The target is a DUF4352 domain-containing protein from Halobacteria.

Target sequence: MKRRTVLGMAATVCGTVAAGCLGSTVAGDVVRNETPLELSHDYEIQGTPSGTRVVVDVTAKNGGESPITPDGRVPQLSCAFLNESEETLHQSGVQPVEPIDVSETASFEFSLGTRVDEVTRYELGVDWIDA

Starting minibinder: QRVLRVVPVRRSLVTRRFYMREYRRAKREMRRAGLGHKKLWLQIAPPEGDLGSDEPYLIFIYNPNQ

In silico complex, binder last:
């Protein structure tokens, strides 16, 4: 029996609440990505006078050997916020309109300002879609 | 990130031909503002606070720090 984790996508290291401001945590995972984009991500719970927001910051890098051109199929990065029952509370996506050069990075913010106390998890995915 | 232009659309009309006209318009706005070197990205999201909407918006965004 092997003790190795078969899926080496352990980029999901987020599960620790920053600095003890809240007793809850939000788990984050990249649940699918068959594109050359390489993701890093983290989240923050922001308290403002207007209310609480969960904010996920994602940096995507073109780790491939050629530019990604948006002429046919494009990679769409999506972020879903889920509750304890794994129901999706909110989902949005971002996609290129201009080429993504080799080794180019871009950063995106996905946030939710409603039902924040219900959020236990976020899931990131990158899908090829028809442009 | 900063939102440049919001275009309300029906989901069935989200094609490259449809949004390229709005993209070119948004890019002209950026050039007039001295931001012609910034890349635009297309965000697809319902309005915040309307989690049950079937009518997403197309949002052109740019990162002022990139």
């Amino acid at each position: 029996m092997k003790r190795r984790t078969v899926l080496g996508m352990a980029a999901t290291v987020c599960g620790t609440v920053a600095a003890g401001c809240l007793g809850s945590t939000v788990a984050g995972d990249v649940v699918r990505n068959e594109t050359p984009l390489e993701l890093s991500h983290d989240y923050e719970i922001q308290g403002t006078p207007s209310g609480t927001r969960v904010v996920v910051d994602v940096t995507a890098k073109n780790g491939g050997e050629s530019p990604i051109t948006p002429d046919g199929r494009v990679p769409q990065l999506s972020c879903a916020f889920l509750n304890e029952s794994e129901e999706t509370l909110h989902q949005s996506g971002v996609q290129p309109v201009e080429p993504i050069d080799v080794s180019e990075t871009a950063s995106f913010e996905f946030s939710l300002g409603t039902r924040v106390d219900e959020v236990t998890r976020y899931e990131l995915g990158v899908d090829w879609i028809d442009a | 990130q900063r939102v440049l232009r919001v275009v309300p659309v029906r989901r069935s009309l989200v094609t490259r031909r449809f949004y390229m006209r709005e993209y070119r318009r948004a890019k002209r706005e950026m050039r007039r503002a001295g931001l012609g070197h910034k890349k635009l990205w297309l965000q697809i999201a319902p309005p915040e606070g309307d989690l049950g909407s079937d009518e997403p918006y197309l949002i052109f965004i740019y990162n002022p720090n990139q």

Every structure and binding effect described here is a computational prediction, not a measurement.

## Trial 1

L40F with E48T was predicted to weaken binding greatly. The binder's loop residue E48 had formed a salt bridge with target R53 and a hydrogen bond to the backbone of target G113. Threonine, shorter and uncharged, kept neither. F40 leaned against target V97 but lost the backbone hydrogen bond to target E98. Either loss could have mattered, and the starting design remained the incumbent.

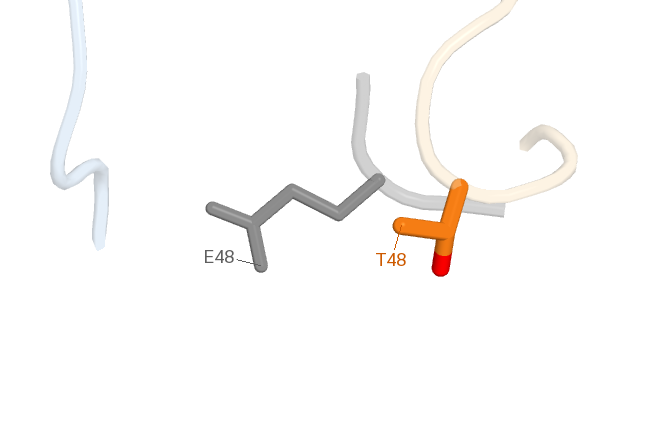
E48T with the old binder laid onto the new pose, old side chain gray and new orange; target residues, blue in the close-ups, are too distant to appear here. In every panel, a dashed line is a polar contact in that particular model; the text counts only contacts that most of the models share.

## Trial 2

The calculation strongly disfavored L42F with I44P. These residues of the binder's second strand had paired, backbone to backbone, with target Q95 and G93. The variant could not be placed reliably on the target. Proline lacks an amide hydrogen and fits strands poorly, so it may have broken the pairing, though L42F could have contributed.

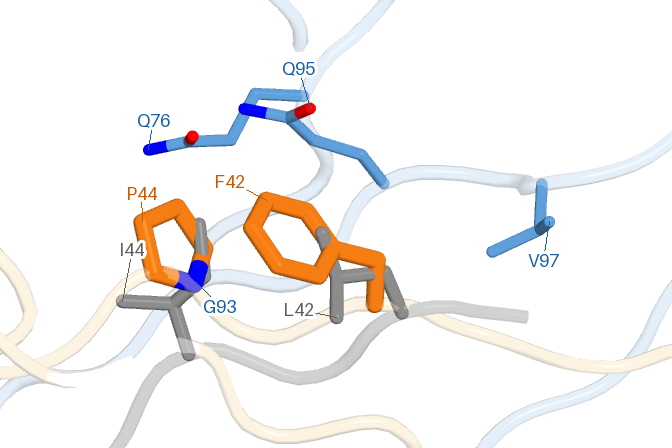
L42F and I44P beside target Q76, G93, Q95 and V97.

## Trial 3

With L40I and L51P, predicted binding was stronger, and this became the incumbent. I40 preserved the backbone hydrogen bond to target E98. In another binder loop, L51 had touched target L89 and H90, while P51 retained only H90. Binder M20 and P46 gained contacts with target V97 and H90, respectively. Branching at 40 or proline at 51 may have steadied the loops.

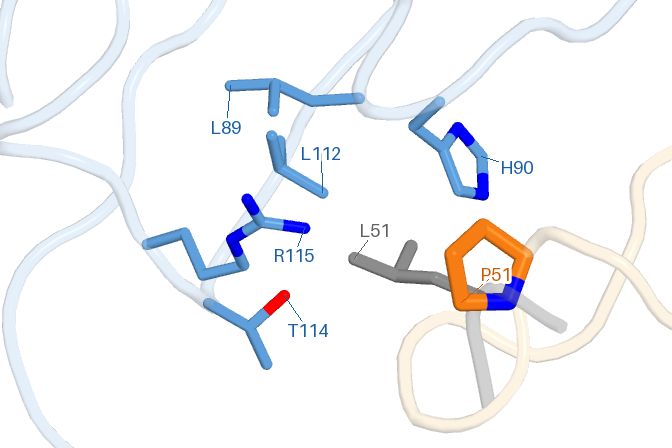
L51P near target L89, H90 and L112.

## Trial 4

R16W, Y19F and Y23R, all in the binder's first helix, were together predicted to be harmful. W16 lost arginine's hydrogen bond to the backbone of target P70 and its contact with target A131. Y23 had rested against target V97 and E98 and hydrogen-bonded to E98, whereas R23 bonded only to the V97 backbone. Position 19 was peripheral before and after. The losses at 16 and 23 seemed the likelier causes.

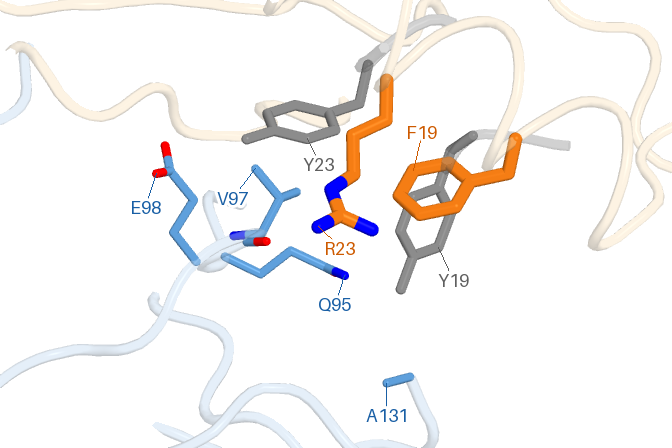
Y23R and Y19F with target Q95, V97, E98 and A131.

## Trial 5

Predicted binding was far weaker with W41Y, L42P and E48K, and no dependable complex emerged. Binder W41 had covered a hydrophobic patch of target P96, I100, A106 and F108. Proline at 42 probably disrupted the strand pairing with target Q95, and lysine at 48 would repel target R53. The effect of W41Y could not be separated from these.

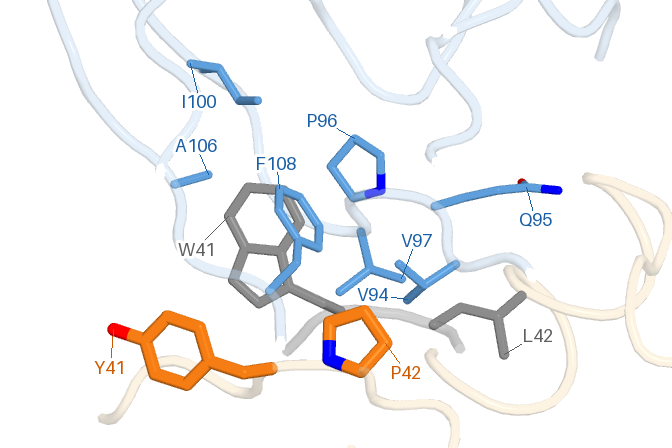
W41Y and L42P near target Q95, P96, I100, A106 and F108.

## Trial 6

L13R, E22Y and W41Y were favored by the calculation and carried forward. The smaller ring of Y41 gave up target I100 but still covered target P96, A106 and F108, so tyrosine could evidently serve this patch. Binder positions 13 and 22 made no lasting contact before or after, leaving the gain unexplained by contacts.

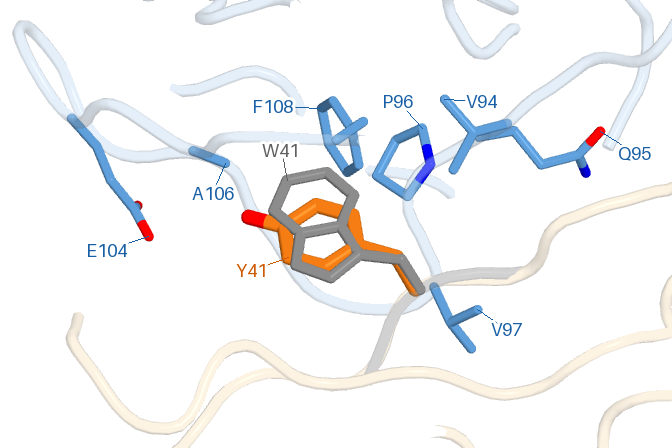
W41Y against target P96, A106 and F108.

## Trial 7

P46W with Q66D was predicted to be harmless but no help, so the incumbent stayed. The loop residue P46 had touched and hydrogen-bonded to target H90, while W46 lay against target Q91 and S92. At the binder's C-terminus, D66 kept contact with target A106 and switched its hydrogen bond from the target's T105 backbone to S107. Binder E48 lost its contacts, possibly offset by new ones from binder R16 and Y19 around target V97.

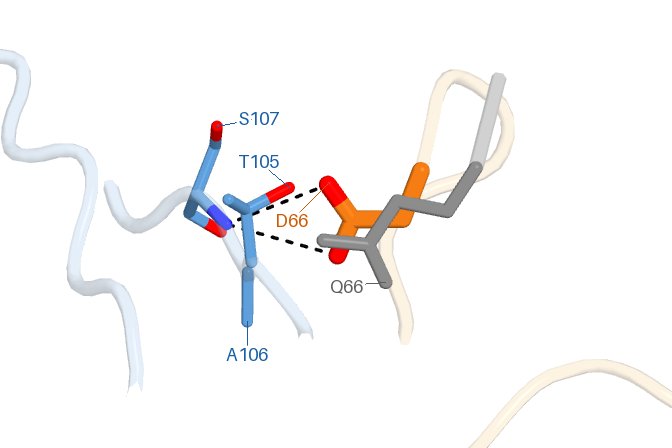
Q66D beside target T105, A106 and S107.

## Trial 8

The variant with K27E, Q43L and E48M was predicted to bind more weakly. Reversing the charge at helix position 27 removed a salt bridge to target E98. In the strand, L43 lacked glutamine's hydrogen bond to the backbone of target E109. M48 left target R53, L112 and G113 for Q76 and I129. The new contacts apparently did not repay the lost polar ones.

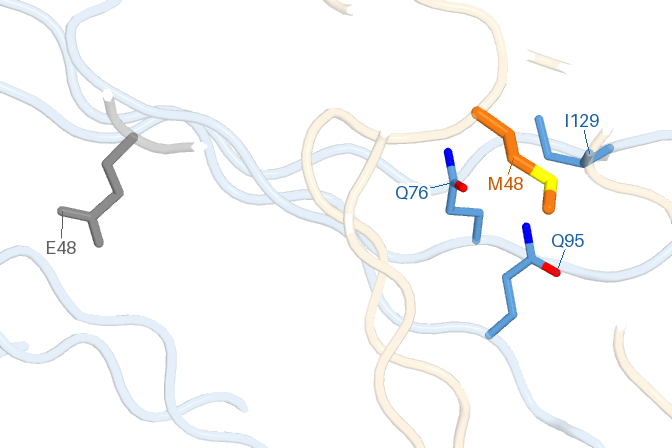
E48M with target Q76, Q95 and I129, the old binder laid onto the new pose.

## Trial 9

Q1R, R16N and P46S were predicted to be very harmful together. The binder's N-terminal Q1 had hydrogen-bonded to the backbone of target E109, which R1 only grazed despite its complementary charge. N16 still touched target A131 but lost the bond to P70, probably for lack of reach. S46 gave up proline's hold on target H90.

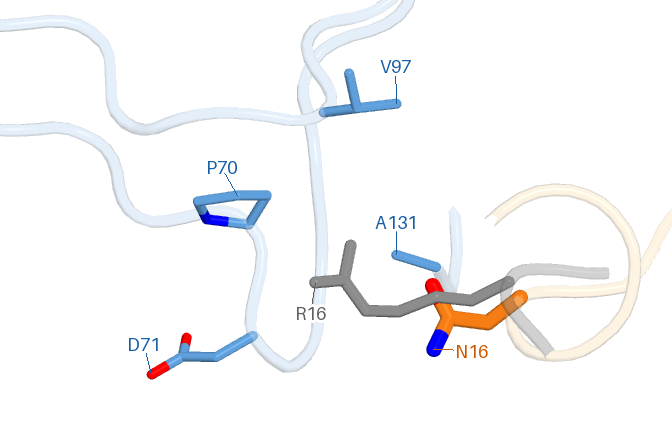
R16N near target P70, D71, V97 and A131.

## Trial 10

T15S, G52K and P56V were predicted to strengthen binding, giving a new incumbent. None of these binder positions, two in loops and one in the third strand, touched the target steadily, and some contacts with target H90 and V97 even disappeared. The contacts therefore offered no explanation. Valine suits a strand better than proline, so an effect on the binder's own fold was one possibility.

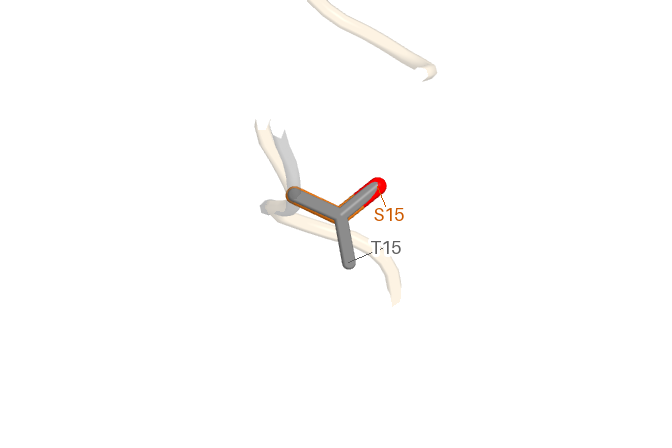
T15S, with no target residue near enough to be drawn.

## Trial 11

With I40G, E48D and N63K, predicted binding fell sharply. The binder shifted, G40 lost the backbone hydrogen bond to target E98, and D48 lost all of glutamate's contacts. Glycine may have loosened its loop, while aspartate kept the charge but had less reach. A new salt bridge from binder K63 to target E109 did not rescue the design.

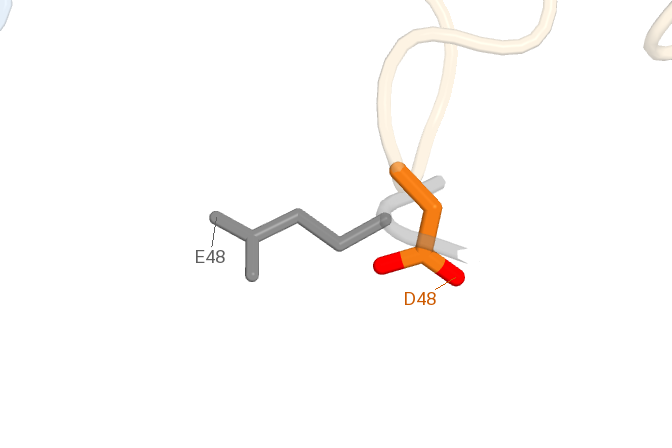
E48D with the old binder laid onto the new pose and no target residue within drawing range.

## Trial 12

K38R, E48D and I61L were disfavored by the calculation. D48 again missed target R53, merely brushing target L89 and H90, which suggested that negative charge alone was insufficient. In the binder's third strand, L61 lost isoleucine's contact with target F108. Loop position 38 stayed at the fringe of target E98.

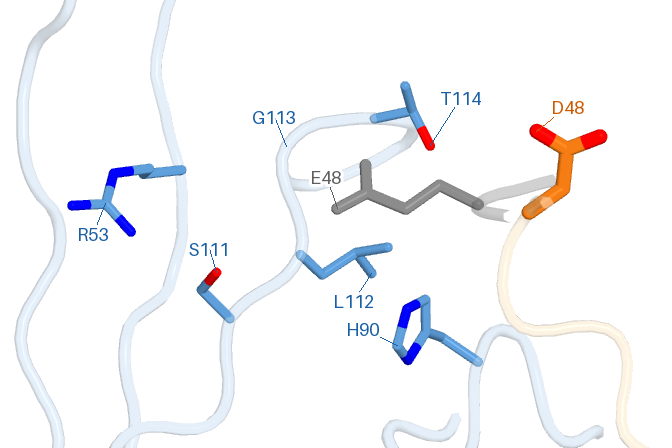
E48D near target R53, H90, L112 and G113.

## Trial 13

Restoring two starting residues, through Y41W and P51L, left predicted binding about the same and the incumbent in place. W41 regained target I100, and L51 touched target T88, H90 and Q91 where proline had by now touched L89. The broader hydrophobic contact brought no evident benefit, hinting that the earlier gains may have come from the accompanying mutations.

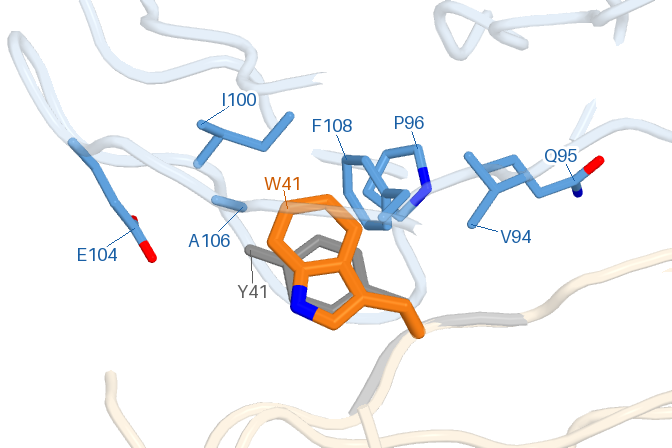
Y41W against target P96, I100, A106 and F108.

## Trial 14

K27N, L42H and I44N were predicted to weaken binding severely, and the variant found no convincing position on the target. Asparagine at 27 could not form a salt bridge with target E98. The strand paired with target G93 and Q95 received no proline this time, which suggested that its hydrophobic, strand-favoring side chains mattered too.

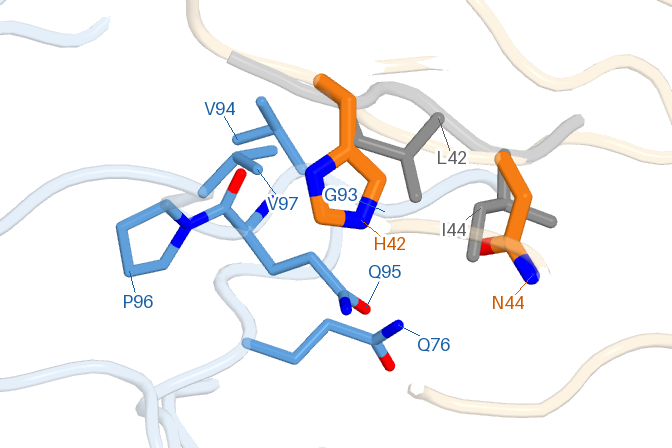
L42H and I44N near target G93, V94 and Q95, the variant laid onto the earlier design's pose.

## Trial 15

Predicted binding was weaker with R16P, E48K and N63G. P16 kept contact with target A131 but could not donate a hydrogen bond to target P70. K48, now like-charged with target R53, touched only target T114. G63 lost just a glancing contact with target S107, so the first two mutations seemed more likely responsible.

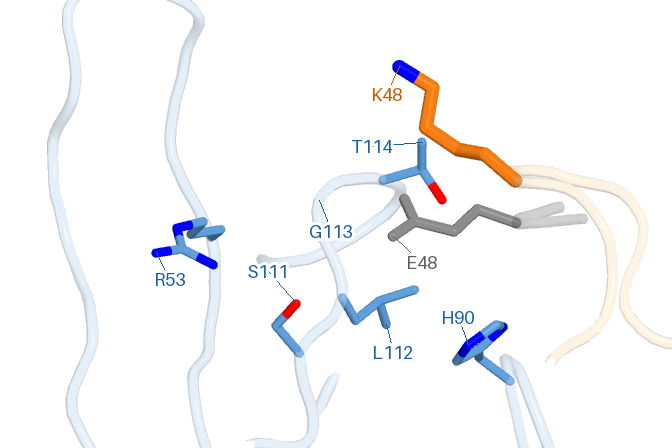
E48K near target R53, L112, G113 and T114.

## Trial 16

Y41W, P51L and K52E made no appreciable difference to predicted binding, and were not kept. W41 and L51 made the same contacts as in trial 13, and loop position 52 stayed clear of the target. Since K52E alone distinguished the two variants, the charge there appeared unimportant.

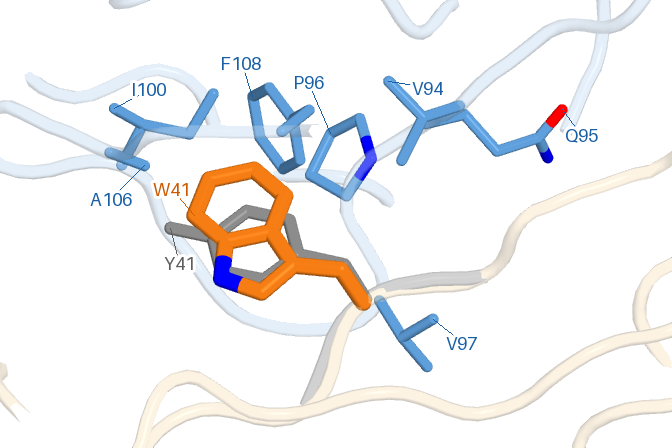
Y41W among target V94, P96, I100, A106 and F108.

## Trial 17

Y23R with K38V was predicted to bind more weakly. R23 touched target V97 and bonded to its backbone, but again failed to engage target E98 despite the opposite charge. Position 38 only skimmed E98 either way. The loss of tyrosine, whose ring and hydroxyl served both target residues, was the more plausible cause.

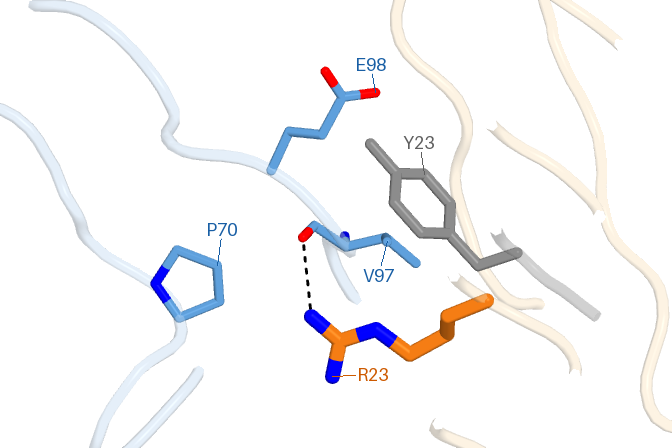
Y23R beside target P70, V97 and E98.

## Trial 18

The calculation heavily disfavored Q1V, E48V and N63H. V1 lost its hold on target E109, and V48 exchanged target R53, L112 and G113 for a nonpolar contact with T114. H63 gained a hydrogen bond to the backbone of target S107, apparently too little to compensate.

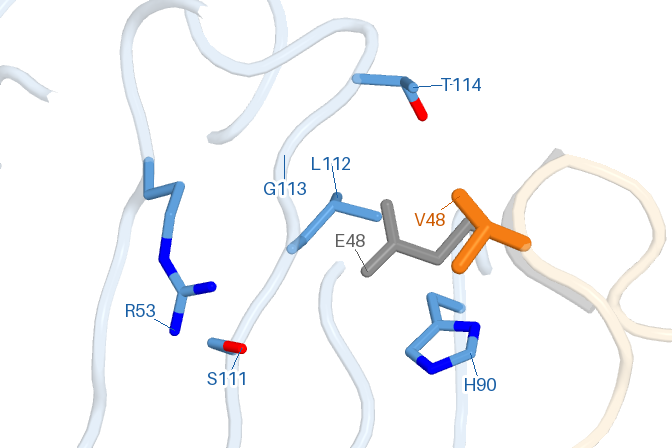
E48V near target R53, L112, G113 and T114.

## What the predictions favor

The best design came from trial 10 and was predicted to bind far more tightly than the start, with a confidently modelled interface. It carried L13R, T15S, E22Y, L40I, W41Y, L51P, G52K and P56V.

Final minibinder: QRVLRVVPVRRSRVSRRFYMRYYRRAKREMRRAGLGHKKIYLQIAPPEGDPKSDEVYLIFIYNPNQ

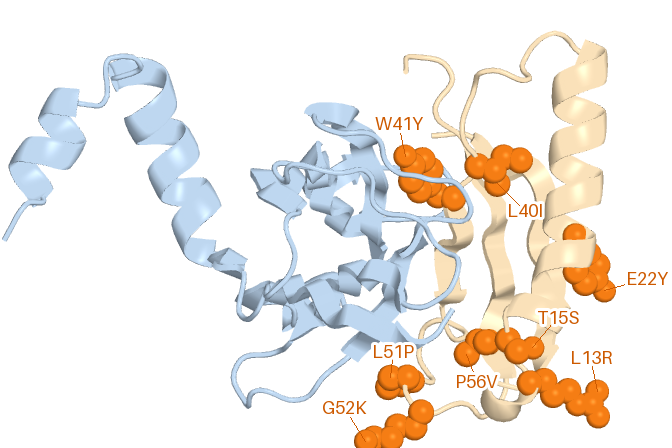
The final complex, target pale blue and binder pale orange, with side chains that differ from the start as orange spheres.

Mutations always came in groups, so preferences at single positions remain inferences. The predictions favor a binder strand paired with target G93 and Q95, with hydrophobic L42 and I44. Next to it they favor tyrosine or tryptophan at 41 over target P96, A106 and F108, with binder I61 also against F108. Around target E98 they favor binder Y23, a positive K27, and isoleucine or leucine at 40 to hold the backbone hydrogen bond. Binder K39, never varied, formed salt bridges with target D101 and E104.

At the edges, they favor long polar side chains on the binder: R16 for target P70, Q1 and Q43 for the target's E109 backbone, and E48 for target R53 and G113. Every variant replacing E48 fared worse, although trial 7 lost its contacts without a net penalty. The changes to avoid, by these predictions, are proline or polar residues at 42 and 44, glycine or phenylalanine at 40, arginine at 23, and shortening, neutralizing or reversing the charged side chains at 27 and 48.